A tryptophan sits on a strand of a PilZ domain-containing protein from Gammaproteobacteria, offering a broad ring to pack against and an NH group for hydrogen bonding. This protein is our target, and the binder is a 68-residue minibinder.

Target sequence: MPASTNGLAVQERRKLERHHVSSSLEVFDLDTGEFLGRVVDLHTEGLMLLSERPIELYRGYTLQVNLPMIFDGMREILLDARSLWHRESLAGGQYWTGLHFTHLPDASRRCIERMVGSA

Starting binder: SRRVVRRAKRAVDRMVAAGESIHDVLAEVRRILDAAGESEEVYKAVALYAELQNFRHLGVIKKGKPPQ

Modelled complex:
Amino acid sequence: MPASTNGLAVQERRKLERHHVSSSLEVFDLDTGEFLGRVVDLHTEGLMLLSERPIELYRGYTLQVNLPMIFDGMREILLDARSLWHRESLAGGQYWTGLHFTHLPDASRRCIERMVGSA
Amino acid sequence: SRRVVRRAKRAVDRMVAAGESIHDVLAEVRRILDAAGESEEVYKAVALYAELQNFRHLGVIKKGKPPQ
């Protein structure tokens, strides 16, 4: 199981605490099962990852994004994205990657809209 | 200390919102943390925070464009 469960309340994890949650949005390559990194920014058009290694550029991925909480046992969203750029962090040792969504199923879109629209 | 880290992060937020370069932001973070005797590990953590705030300010995901 690529996901881990965190029992913390979702509303307490919203906009104000996003940068403190280490288990909130882990990202896996669905085709290989490889852990890619964690989401550090999320919008309806794409996401930014922080990872321990550079992500191959200009490549399409089917991603599993694990969510911090959903009660009915569904704790992930699936989507297709293409990597557009990466950059080693200025502090070194980690990598930023920007990915654009190439296919975003309706269920995944609704979930993302709730996450980015909450205040 | 947690107080100093919060002060550095607030300086980041202010400087990024004002459009200051990431290099100027990181220099200020370094100045604040060194004056308080904070470790390199603390600097690296606040530097990652600063870089993320800069990307968010530039809208790199919303605009679909890489940072410059």

Every structure and outcome here is computed, and none has been checked by experiment.

That tryptophan is the target's W96, and the binder's third helix surrounds it with L48, E51, L52 and F55. The second helix leans on target L90, while the binder's tail runs past target W85 and R87. Each mutant is built from the best binder so far, the parent sequence, and compared with it.

The first mutant changes E to I at position 51 and P to W at position 66. Binder E51 lies against target S89, L90 and W96, hydrogen bonding to W96 and the L90 backbone, while P66 rests on target W85. The pair is predicted to strongly disfavor complex formation. No reliable pose emerges, so contacts cannot explain the result, though isoleucine has no way to make glutamate's hydrogen bonds.

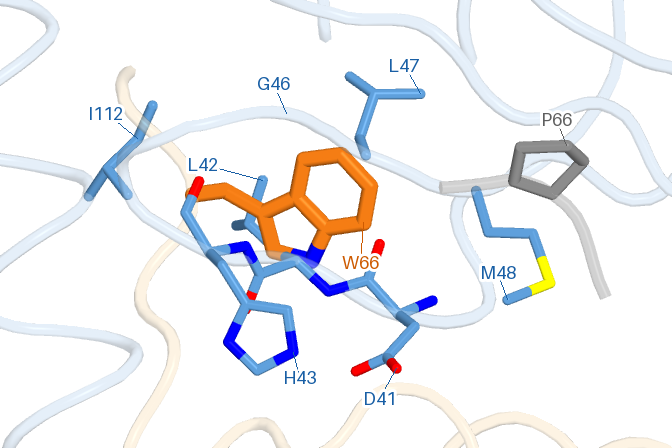
P to W at position 66, overlaid on the parent's pose near target H43, L47 and M48, with the old side chain gray, the new one orange and target residues blue. Only one of the repeated predictions is pictured each time, with dashes for its possible hydrogen bonds; the description keeps to bonds found in a majority of the models.

Next come I to G at position 61 and K to P at position 65. I61 touches target G46, L47 and M48, and K65 grazes target W85. This variant is expected to bind more strongly, and it becomes the parent sequence. G61 makes a backbone hydrogen bond to W85, and P65 settles against target W85 and R87. Glycine's flexibility may let the backbone approach the strand while proline stiffens the stretch beyond.

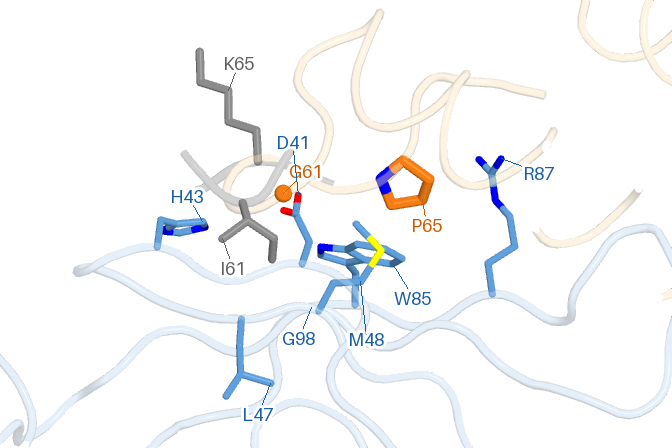
I to G at position 61 and K to P at position 65, with target L47, M48, W85 and R87.

In the third helix, E to M at position 51 accompanies F to E at position 55. E51 hydrogen bonds to target L90 and W96, and F55 covers target M48 and W96. Predicted binding is far worse than that of the parent sequence. The binder finds no convincing placement, plausibly because it both loses hydrogen bonds and brings a charge to a greasy patch.

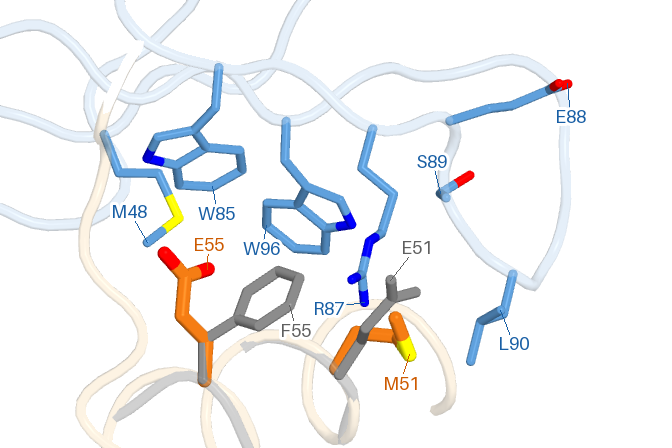
E to M at position 51 and F to E at position 55, overlaid on the parent's pose beside target M48, L90 and W96.

E to Y at position 20 and K to D at position 63 replace loop residues with no lasting target contact. In the model they favor complex formation, and both are kept. Y20 stays off the target and D63 only brushes target W85, so the contacts leave this gain unexplained.

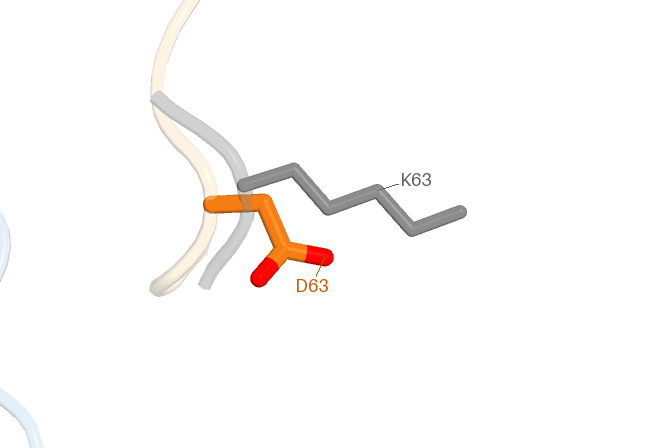
K to D at position 63, with no target residue near enough to draw.

Another mutant combines E to Y at position 51 with P to Q at position 66. E51 bridges target L90 and W96, and the P66 backbone hydrogen bonds to target R87. The variant is predicted to bind much less strongly. The binder adopts a different pose, with Y51 against target S23, P68 and M69 and Q66 lacking a stable partner. Tyrosine may simply not fit where glutamate does.

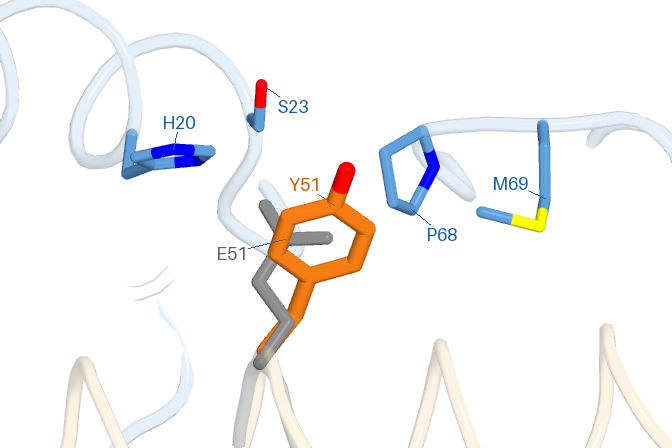
E to Y at position 51, with the parent overlaid on the new pose near target S23, P68 and M69.

Now take L to Y at position 48 and F to L at position 55. L48 touches target L50 and W96, and F55 touches target M48 and W96. Computed binding falls far below the parent's. Y48 turns to target S89, A91 and Q94 and hydrogen bonds to the G92 backbone, while L55 keeps only W96. The tail also loses contacts with target R87. Thinner hydrophobic cover around W96 is a likely cause.

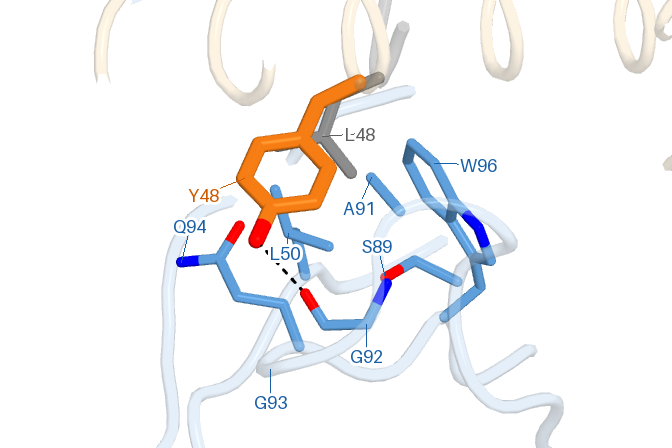
L to Y at position 48, among target L50, S89, A91, G92, Q94 and W96.

L to Y at position 52 comes with K to V at position 62. L52 sits on target V40 and W96, while K62 skims target E45, L84, W85 and H100. Together they are predicted to disfavor complex formation. V62 gains packing on target G46, L47 and L99 and a backbone hydrogen bond to W85, but the pose shifts. Y52 trades target V40 for H19 and D41, and binder R56 lets go of V40, suggesting that tyrosine is too bulky here.

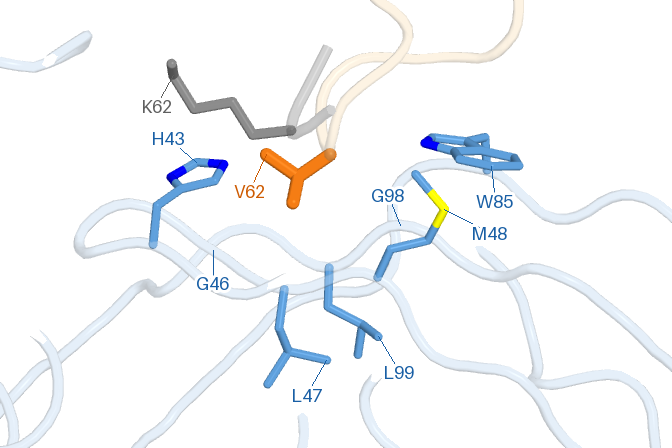
K to V at position 62, with the parent overlaid on the new pose near target G46, L47, W85 and L99.

The next mutations are K to F at position 62 and G to T at position 64, where both old residues make only glancing contacts, including with target W85. The variant is expected to bind more strongly, and both mutations carry forward. F62 nestles among target H43, E45, G46, L47, L99 and H100, and its backbone hydrogen bonds to W85. T64 remains peripheral. A ring filling this pocket is an appealing explanation, though the two mutations are not tested apart.

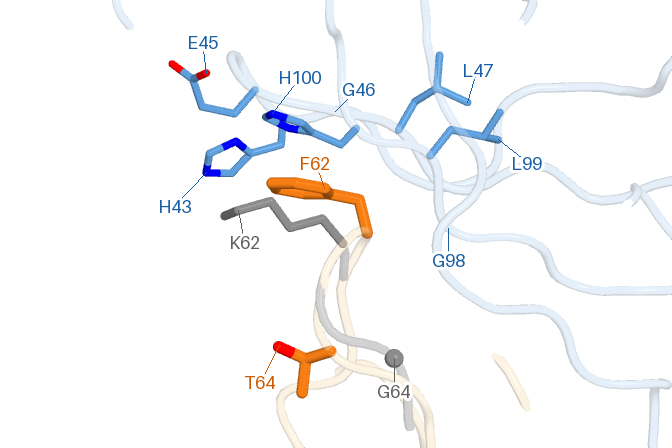
K to F at position 62 and G to T at position 64, with target H43, E45, G46, L47, L99 and H100.

G to Y at position 61 and F to L at position 62 alter that ring and its neighbor, both backbone-bonded to target W85. Modelled binding is far worse than the parent's. Both bonds survive, but L62 loses target E45, L99 and H100 while picking up M48. Leucine may underfill the pocket, and tyrosine may restrict a backbone that benefits from glycine.

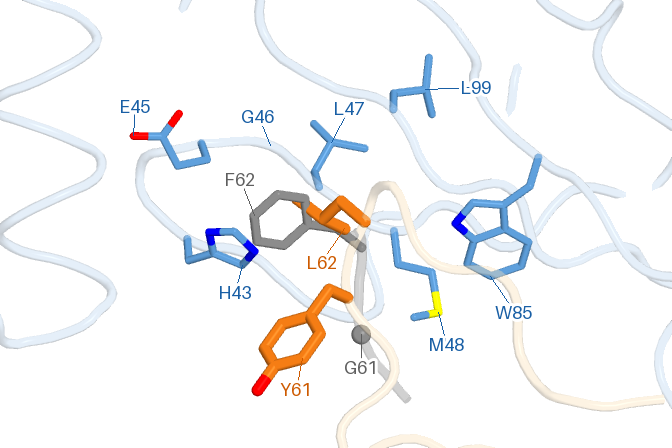
G to Y at position 61 and F to L at position 62, with target H43, L47, M48, W85 and L99.

On the second helix, I to M at position 22 and L to F at position 26 change residues that lean on target L90. Complex formation is predicted to be about unaffected, so the parent sequence stays. Both replacements still touch L90, which seems to accept various hydrophobic partners.

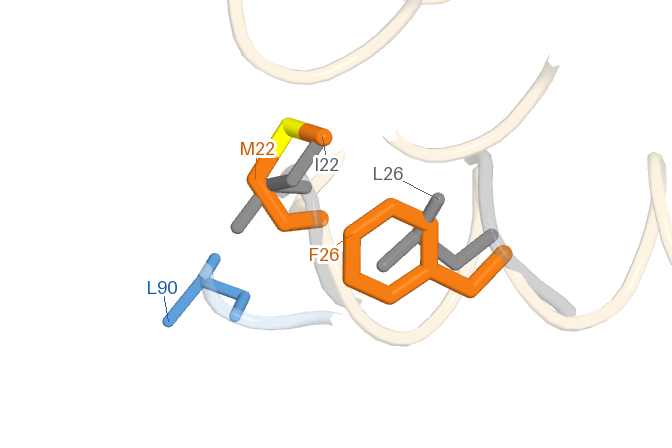
I to M at position 22 and L to F at position 26, with the parent overlaid on the new pose beside target L90.

F to K at position 62 and P to K at position 65 restore two starting lysines. F62 occupies the pocket by target L47 and L99, and P65 rests on target W85. This variant is predicted to bind much less strongly. K62 merely grazes target H43. Although K65 gains a backbone hydrogen bond to W85, binder G61 and P66 lose theirs to target W85 and R87. Flexible, charged side chains probably seat the tail less well than the rings do.

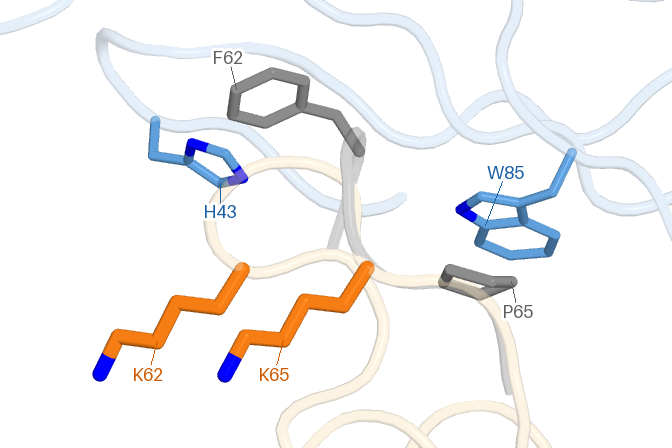
F to K at position 62 and P to K at position 65, with the parent overlaid on the new pose near target H43 and W85.

E to M at position 51 returns, now with Q to E at position 68. E51 holds target L90 and W96, whereas Q68 hardly reaches target R87. Predicted binding is far poorer than the parent's. E68 forms a salt bridge with R87, but the pose shifts, M51 retains only packing on W96, and binder L26 leaves L90. Glutamate's hydrogen bonds may be what keeps the helices aligned on the target.

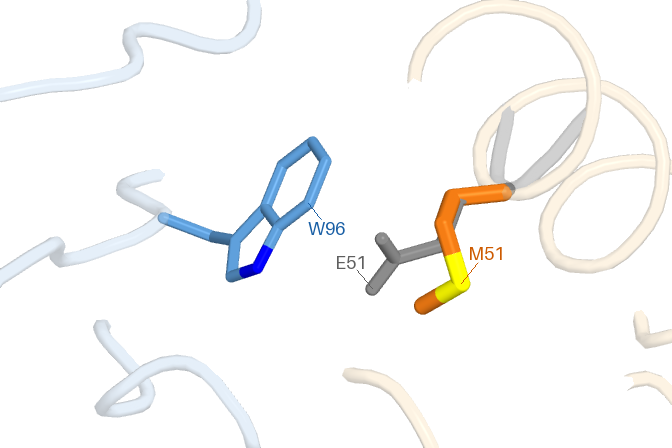
E to M at position 51, with the parent overlaid on the new pose beside target W96.

Then come K to Y at position 44 and R to N at position 56. K44 brushes target A91, and R56 hydrogen bonds to the target's V40 backbone. The pair is expected to leave complex formation roughly unchanged and is not kept. Y44 packs against A91 while N56 disengages. Either the effects cancel or neither matters much.

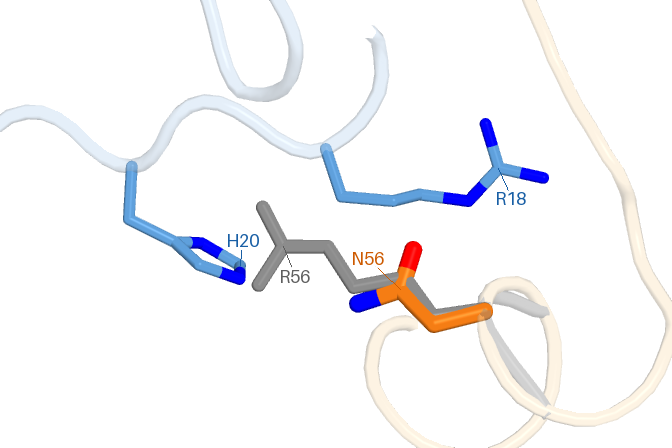
R to N at position 56, with the parent overlaid on the new pose near target R18 and H20.

At the tail's tip, P to L at position 66 joins Q to W at position 68. P66 lies against target W85 and R87, with a backbone hydrogen bond to the latter, which Q68 lightly touches. The variant is predicted to bind less strongly. Both new side chains meet R87, but position 66 loses W85 and its hydrogen bond, perhaps because proline's rigidity helps position the backbone.

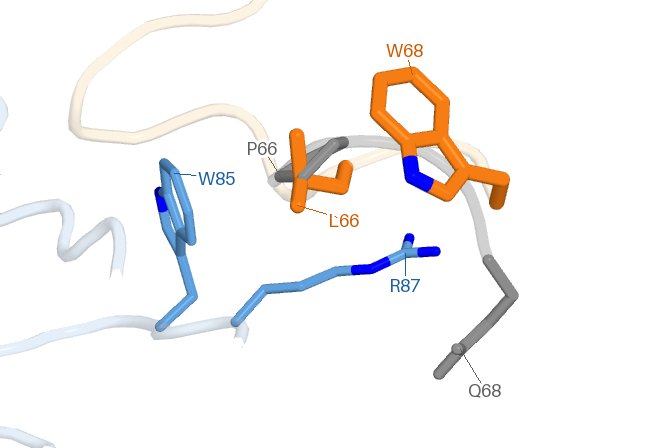
P to L at position 66 and Q to W at position 68, with target W85 and R87.

I to V at position 22 and R to K at position 56 revisit the contacts with target L90 and the V40 backbone, respectively. Computed binding is on par with that of the parent sequence, which stays. V22 still reaches L90, and K56 has no steady partner, suggesting that arginine's hydrogen bond is dispensable.

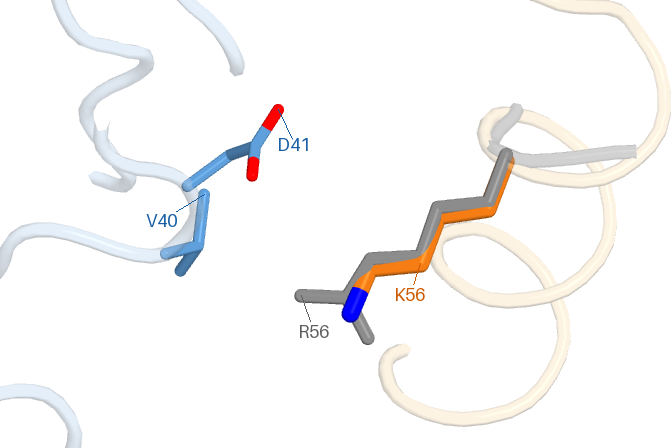
R to K at position 56, with target V40 and D41.

V to Y at position 60 and P to V at position 65 replace two residues resting on target W85. They are predicted to strongly disfavor complex formation. V65 keeps that contact, but Y60 leaves it and scarcely meets target M48, and binder G61 loses its hydrogen bond to W85. Extra bulk, a looser backbone or both may unsettle the tail.

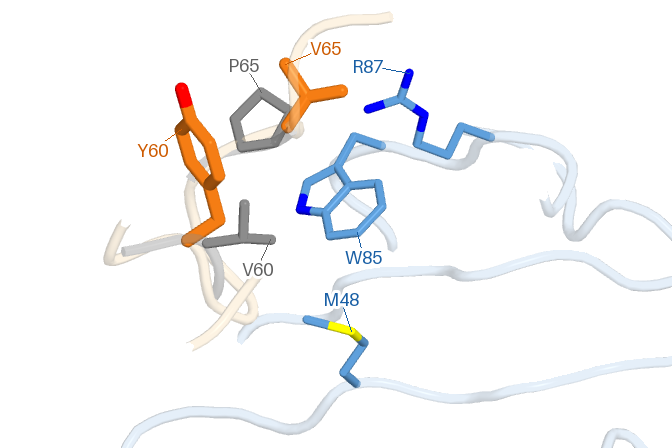
V to Y at position 60 and P to V at position 65, with target M48, W85 and R87.

The best design overall carries Y20, G61, F62, D63, T64 and P65. It has a confidently modelled interface and is predicted to bind far better than the starting binder.

Final binder: SRRVVRRAKRAVDRMVAAGYSIHDVLAEVRRILDAAGESEEVYKAVALYAELQNFRHLGVGFDTPPPQ

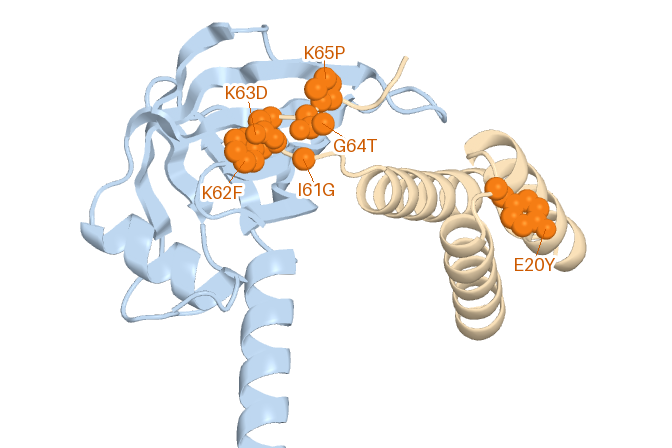
The final complex, with the target pale blue, the binder pale orange and side chains that differ from the start as orange spheres.

The predictions favor a binder that engages both target tryptophans, although paired mutations make each position's role an inference. Around target W96, they favor hydrophobic L48, L52 and F55, plus a glutamate at position 51 that hydrogen bonds to W96 and the target's L90 backbone. Along target W85 and R87, they favor a compact V60, glycine at 61, prolines at 65 and 66, and a phenylalanine at 62 that fills the pocket by target H43, L47 and L99.

Binder positions 22 and 26 accept other hydrophobic side chains, and 44 and 56 appear tolerant. The predictions argue against replacing E51, putting tyrosine at 48, 52, 60 or 61, swapping either phenylalanine for leucine or a charged residue, and giving up the prolines at 65 and 66.